# Side-chain swaps in a minibinder against the copper chaperone PCu(A)C

The starting design is a 69-residue minibinder that lays one helix and one strand against the copper chaperone PCu(A)C from Hyphomicrobiales. All structures and binding changes described here come from computation, with no laboratory measurement.

Target sequence: MRNFIRILAASAALVYSSTAFAHEFSVGDIVINHPWTRATSPAAKVGGGYFEAVNNGTVDDRLVGASSPAASRVEIHKMEMADGIMKMRPVPDGMAIAGGDKIELAPGGYHLMLIDLTEPIREGDMVPVTLQFEMAGSVEVELVAGALGQAQSDHQGGSALSHDGED

Starting design: QEYVEISPENLEFILREFSEEIRELLAKYPFKIEVIGKNRFILRVGGRTFRVTVKVGKDWTLDLKIEEL

Modelled complex:
């Protein structure tokens, strides 16, 4: 009976493969952790980018920009809520990272916006993005594309729902 | 007056940024986005219904309003 041995060998190979790839990048004293994005719908032209950046040095720095061959441009944006209205705005001055501190780009807060995608992002894609830090310089990272979290997205155009004075 | 028209596919990205509650609903349930006018939508998710209104500038500057119906 050899089925147990085969199962254990397959499990070990999967574990080994998982540990062989680390999603950590660095430039100078800046460490970039867990860069990720989401898969997009086939017709989508925008995507997001998220990560943590840690400044392990004593020199203050600033994330000042980003770029990617996957999009016409990449901007730093911030979400904020005011009076029941969510406002998404560019952050043209970038994000400060004091020495010994960190920043987080995450849904609902700061994020990269990949504008005019050249093609849809698919689950499992590695999307290259170059981050630009004022002091540390430039670093290329790879955003790991996860699933949408919801495999089904069903949307339909419906001018048939015209409503007088609704809005 | 130069509004960019947002497709339902691009709205999905924006909705996931709106709030933790909306993000969790979209992650947990099937959802449907129906266009009811220029930058006006109905979102149906988890048995709940929302009216979504978007004001979009040329540089992806957004004002987003979501009202549960």
């Amino acid at each position: 009976m050899r089925n147990f041995i085969r199962i254990l060998a397959a499990s070990a190979a999967l574990v080994y493969s998982s540990t062989a790839f680390a999603h950590e990048f660095s430039v100078g004293d800046i460490v970039i952790n867990h860069p990720w994005t989401r898969a997009t719908s086939p017709a989508a032209k925008v995507g997001g980018g998220y990560f943590e950046a840690v400044n392990n040095g004593t020199v203050d720095d600033r994330l000042v920009g980003a770029s990617s061959p996957a999009a016409s441009r990449v901007e730093i944006h911030k979400m904020e809520m005011a009076d029941g209205i969510m406002k998404m705005r560019p952050v043209p001055d970038g994000m400060a990272i004091a020495g010994g501190d960190k920043i987080e780009l995450a849904p609902g807060g700061y994020h990269l916006m990949l504008i005019d995608l050249t093609e849809p992002i698919r689950e499992g894609d590695m999307v290259p993005v170059t981050l630009q830090f004022e002091m540390a310089g430039s670093v290329e990272v790879e955003l790991v594309a996860g699933a949408l979290g919801q495999a089904q997205s069903d949307h339909q155009g419906g001018s048939a729902l015209s409503h007088d004075g609704e809005d | 007056q130069e509004y960019v028209e947002i497709s339902p596919e691009n709205l999905e990205f924006i909705l996931r940024e709106f709030s933790e509650e909306i993000r969790e609903l979209l992650a947990k349930y099937p959802f449907k986005i129906e266009v009811i006018g220029k930058n006006r939508f109905i979102l149906r998710v988890g048995g709940r219904t929302f009216r979504v209104t978007v004001k979009v500038g040329k540089d992806w500057t957004l004002d987003l309003k979501i009202e549960e119906l």

On the binder's first helix, Asn10 hydrogen-bonds to the backbone of target Lys45, Phe13 rests on target Val46, Gly47, Gly48 and Met113, and Glu17 hydrogen-bonds to target Tyr50 and Gly108. On its fourth strand, Trp60 lies against target Val46, Met113 and Ile115, while Leu62 and Leu64 pair backbones with target Met88 and Met86. Between them, Asp63 forms a salt bridge with target Arg89.

Each step modifies the current lead, the best design so far. Residues belong to the binder unless marked as the target's.

1. Tyrosine in place of Phe13, with glutamine in place of Ile33, is predicted to impair binding. The tyrosine hydrogen-bonds to the backbone of target Gly48 but leaves target Val46 and Met113, and the binder shifts. Position 33, on the first strand, loses only a faint contact. Trading nonpolar packing for a polar bond may be the cost, although this step does not separate the swaps.

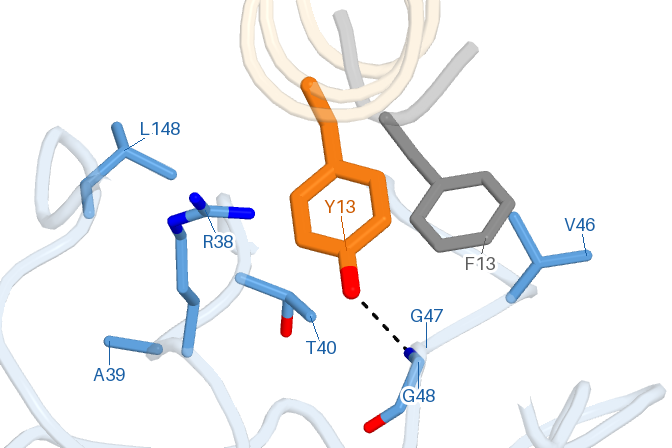
Tyrosine in place of Phe13, with the old side chain gray, the new one orange, and target residues including Thr40, Val46, Gly47 and Gly48 blue. The close-ups each come from a single predicted structure, whose polar contacts are dashed; the description keeps to bonds found in a majority of the models.

2. Asparagine in place of Val35 and threonine in place of Ile36 are predicted to be neutral. Neither first-strand position holds a lasting contact with the target before or after, which probably explains why polar side chains are tolerated. The swaps are not kept.

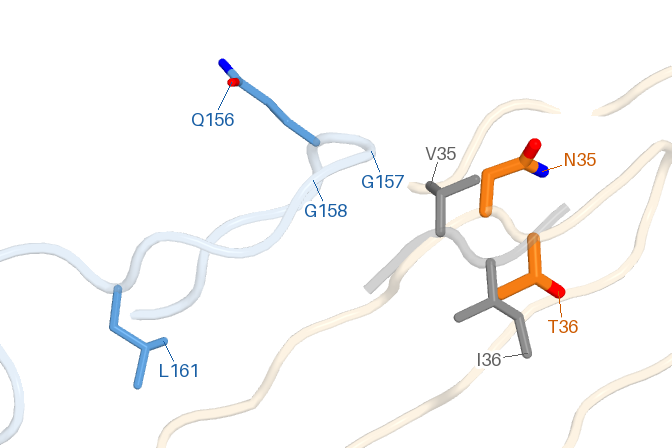
Asparagine and threonine in place of Val35 and Ile36, with target Gln156, Gly157, Gly158 and Leu161.

3. The combination of methionine in place of Asn10 and threonine in place of Phe31 is predicted to be strongly deleterious. Methionine still touches target Val46 but has no amide to bond with the backbone of target Lys45. The binder moves, and Glu17 loses its bond to target Gly108. Phe31 only grazed target Gln152, so the missing hydrogen bonds are a plausible cause, though removing its ring could also unsettle the binder's fold.

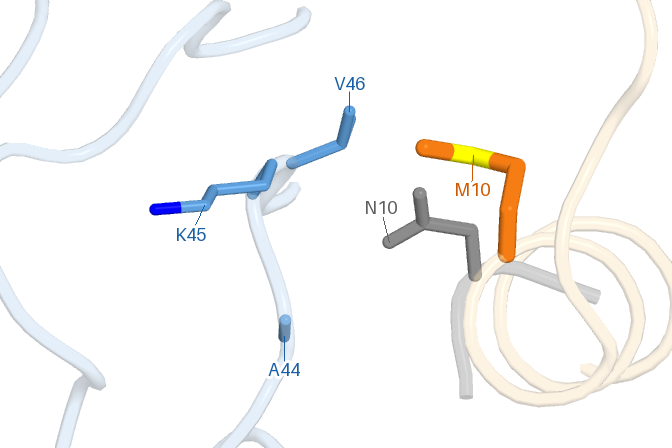
Methionine in place of Asn10, beside target Ala44, Lys45 and Val46.

4. Asparagine in place of Ile33 is predicted to be harmless, with no gain. A glancing contact with target Gln156 disappears and the binder resettles. Tolerance of an amide here suggests that the tyrosine was the costly swap in step 1.

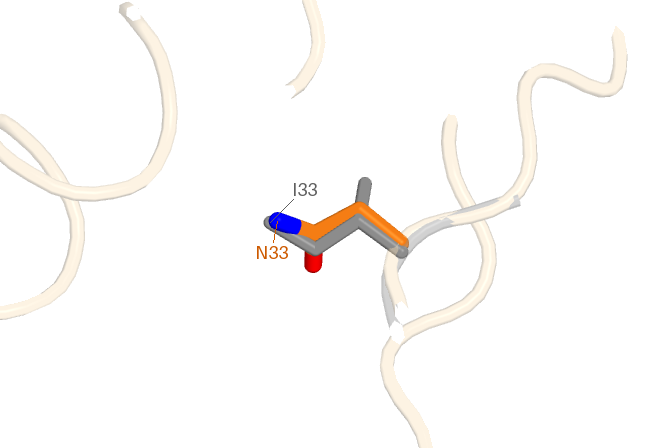
Asparagine in place of Ile33, with the old binder laid onto the new pose and no target residue near enough to draw.

5. Leucine in place of Phe13 is predicted to be harmful. Of the ring's four partners, only target Val46 remains in contact. A flat ring can lie closely over glycines, where a branched side chain probably fits less well. With step 1, this points to a site that prefers an aromatic ring without a hydroxyl. The starting design remains the current lead.

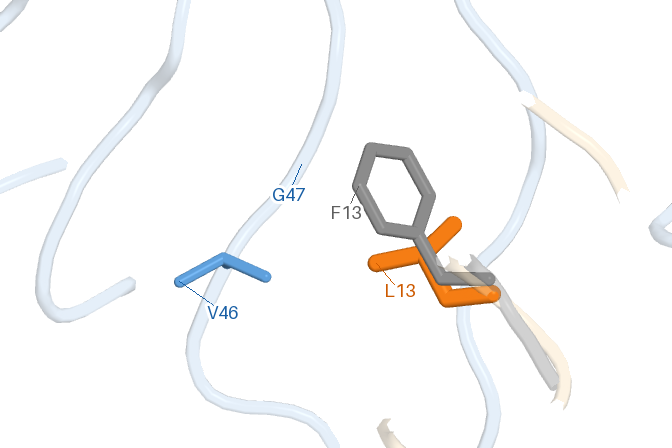
Leucine in place of Phe13 near target Val46 and Gly47, with the old binder laid onto the new pose.

6. Serine in place of Phe18 is predicted to improve binding. In the loop after the first helix, phenylalanine lay against target Met81 and Met86, whereas serine merely brushes the surface. The binder repositions, and Glu17 gives up target Met79 and Pro107 while gaining a hydrogen bond to target His111. The smaller residue may let the helix seat more favorably. This variant becomes the current lead.

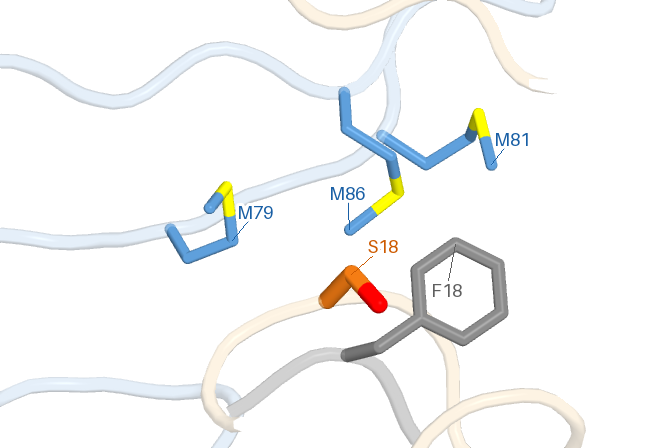
Serine in place of Phe18, with target Met79, Met81 and Met86.

7. With aspartate in place of Thr61, predicted binding is essentially unchanged. This fourth-strand residue moves its contact from target Arg89 to target Pro90. The added carboxylate forms no salt bridge despite the nearby arginine, and the swap is set aside.

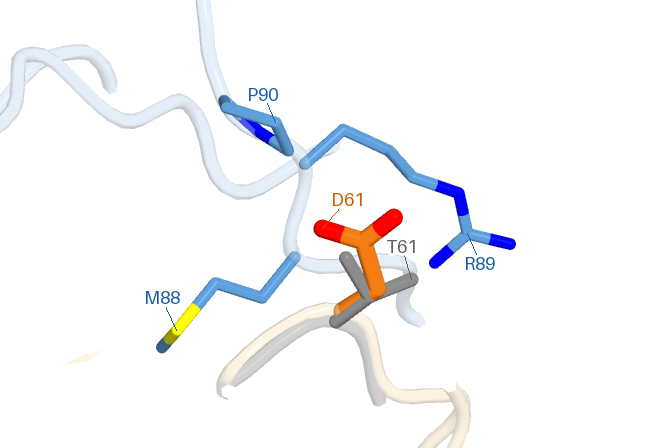
Aspartate in place of Thr61, alongside target Met88, Arg89 and Pro90.

8. Tryptophan in place of Asp59, together with tyrosine in place of Thr61, is predicted to be neutral. Loop position 59 exchanges a salt bridge with target Arg73 for packing against it, and the tyrosine adds a hydrogen bond to target Arg89. The changes may cancel, or each may matter little. Neither is retained.

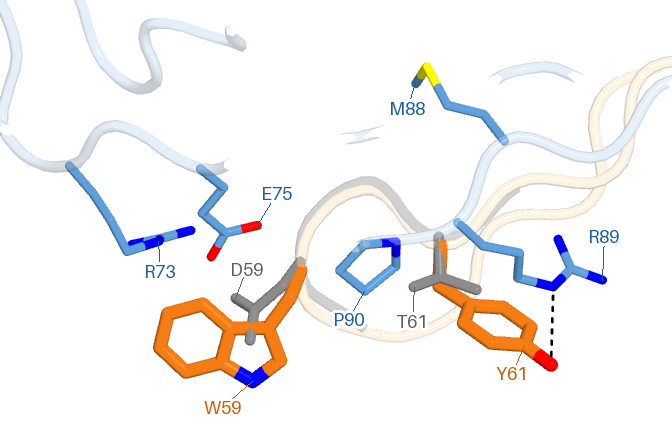
Tryptophan and tyrosine in place of Asp59 and Thr61, with target residues including Arg73 and Arg89.

9. Histidine in place of Lys28 is predicted to make little difference. The second helix loses a backbone hydrogen bond to target Gln150, while Ser19 comes to touch target Met86. That bond appears dispensable, and the current lead stands.

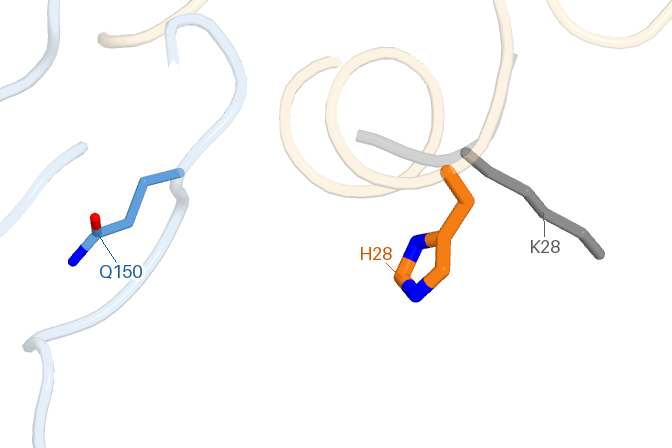
Histidine in place of Lys28, near target Gln150.

10. Tyrosine in place of Glu12, paired with aspartate in place of Gly57, is predicted to be beneficial. On the first helix, position 12 loses a hydrogen bond to target Gln152 but stays against target Leu148, whose nonpolar side chain may suit a ring better. Asp57, on the third strand, has no persistent target partner, yet in the shifted complex neighboring Lys58 gains a backbone hydrogen bond to target Arg73. Either swap could be responsible, and both are carried forward.

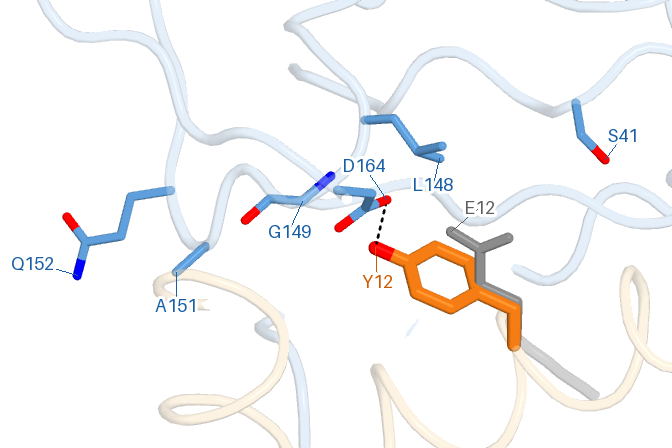
Tyrosine in place of Glu12, with target residues including Ser41, Leu148 and Gln152.

11. Aspartate in place of Glu17 and tyrosine in place of Phe31 leave predicted binding about level. The shorter acid keeps hydrogen bonds to target Tyr50 and Gly108 but loses the one to target His111. The tyrosine meets target Ala151 and Gln152 and pairs backbones with target Ser153. Gains may offset losses, and the pair is not adopted.

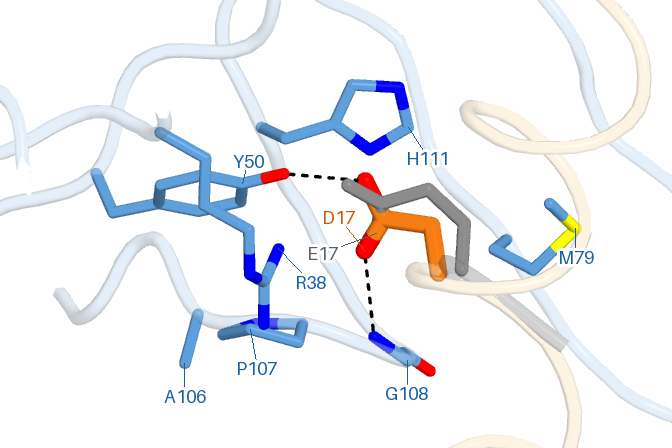
Aspartate in place of Glu17, among target residues including Tyr50, Gly108 and His111.

12. Histidine in place of Pro30, with glutamate in place of Leu62, is predicted to impair binding severely. Loop position 30 has no stable target contact in either form, and the glutamate preserves the backbone bonds to target Met88 and Arg89. The binder shifts and Asp59 loses its salt bridge, but that also vanished harmlessly in step 11, so the contacts explain little. A charge against nonpolar target Met88 may be costly, or the loop may need its proline. Both swaps are dropped.

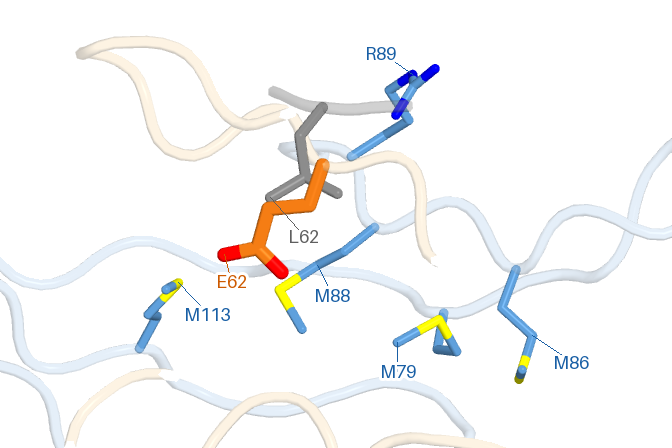
Glutamate in place of Leu62, with target Met79, Met86, Met88, Arg89 and Met113.

13. Valine in place of Ile14 and methionine in place of Leu64 are together predicted to be helpful. Position 14, on the first helix, still skims target Met79, and position 64 keeps its backbone bond and packing with target Met86. These contacts do not reveal the cause, though a smaller valine and a flexible methionine might fit the target's methionines better as the binder shifts. Both enter the current lead.

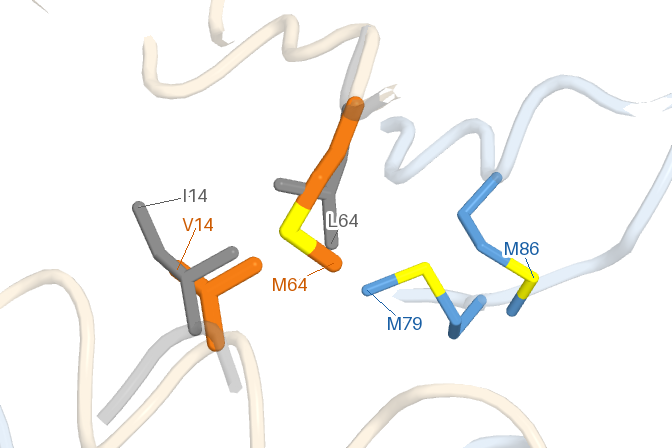
Valine and methionine in place of Ile14 and Leu64, with target Met79 and Met86.

14. Histidine in place of Phe31 is predicted to be neutral. In the current lead, Phe31 lies along target Leu161, Ser162 and His163 and shares a backbone bond with the last. Histidine maintains none of this, suggesting that these contacts with the target's tail contribute little. Phe31 stays.

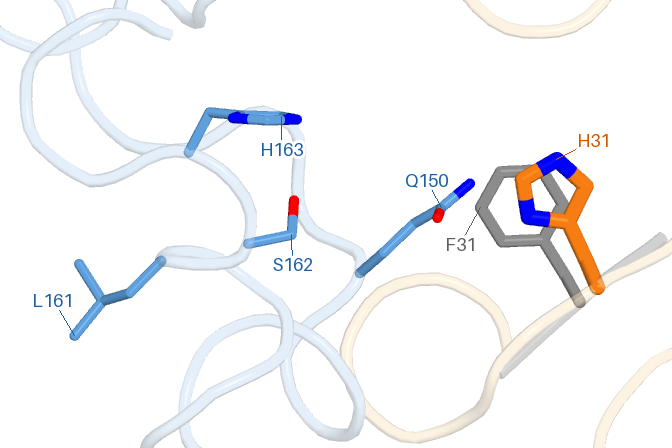
Histidine in place of Phe31, with target Gln150, Leu161, Ser162 and His163.

15. Alanine in place of Leu26, combined with tyrosine in place of Lys32, is predicted to be very harmful. Position 26, on the second helix, hardly reaches the target either way, and position 32, on the first strand, loses target Ser162 as the binder moves. Such small contact changes do not account for the result. Leu26 may support the binder's own core, but neither swap is tested alone.

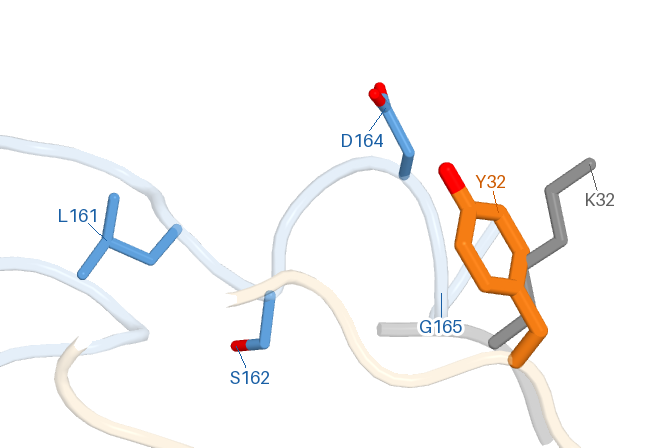
Tyrosine in place of Lys32, with target Leu161, Ser162, Asp164 and Gly165.

16. Leucine in place of Asp59 is predicted to be harmless but no better. The aspartate already lacks its salt bridge to target Arg73 in the current lead, and both side chains only graze target Glu75, His77 and Pro90. There seems to be little to lose here, and the swap is not kept.

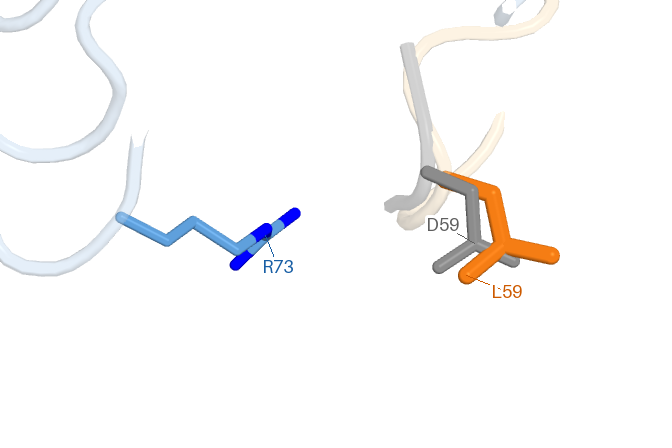
Leucine in place of Asp59, near target Arg73.

The best design overall comes from step 13 and is predicted to bind far better than the start. It carries Tyr12, Val14, Ser18, Asp57 and Met64, and its interface is modelled with confidence.

Final design: QEYVEISPENLYFVLRESSEEIRELLAKYPFKIEVIGKNRFILRVGGRTFRVTVKVDKDWTLDMKIEEL

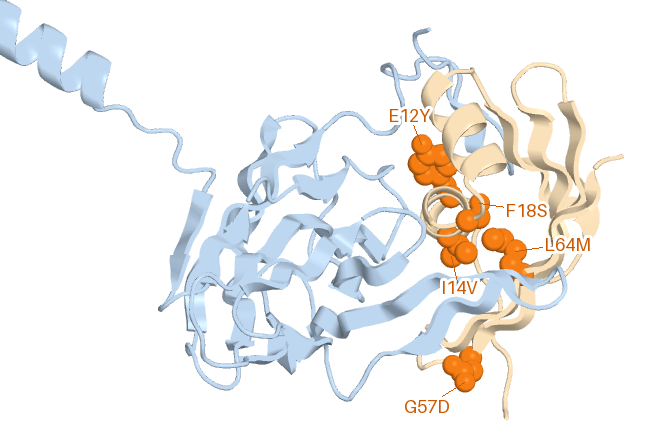
The final complex, with the target pale blue, the binder pale orange, and side chains that differ from the start as orange spheres.

For this target, the predictions favor a helix and a backbone-paired strand acting together. The helix does best with phenylalanine at 13 over target Gly47 and Gly48, and with small serine rather than phenylalanine at 18. Paired swaps suggest, less firmly, a hydrogen-bonding amide at 10 and an aromatic residue at 12 beside target Leu148. Either acid at 17 reaches target Tyr50.

On the strand, the favored design offers nonpolar side chains at 62 and 64 to target Met88 and Met86. Trp60 and Asp63 supply packing and a salt bridge in both the starting and final models, although neither is varied. The swaps tried at 28, 35, 36, 59 and 61 bring no predicted gain. The predictions argue against tyrosine or leucine at 13 and, on the evidence of pairs only, against methionine at 10 with threonine at 31, a charge at 62 with histidine at 30, and alanine at 26 with tyrosine at 32.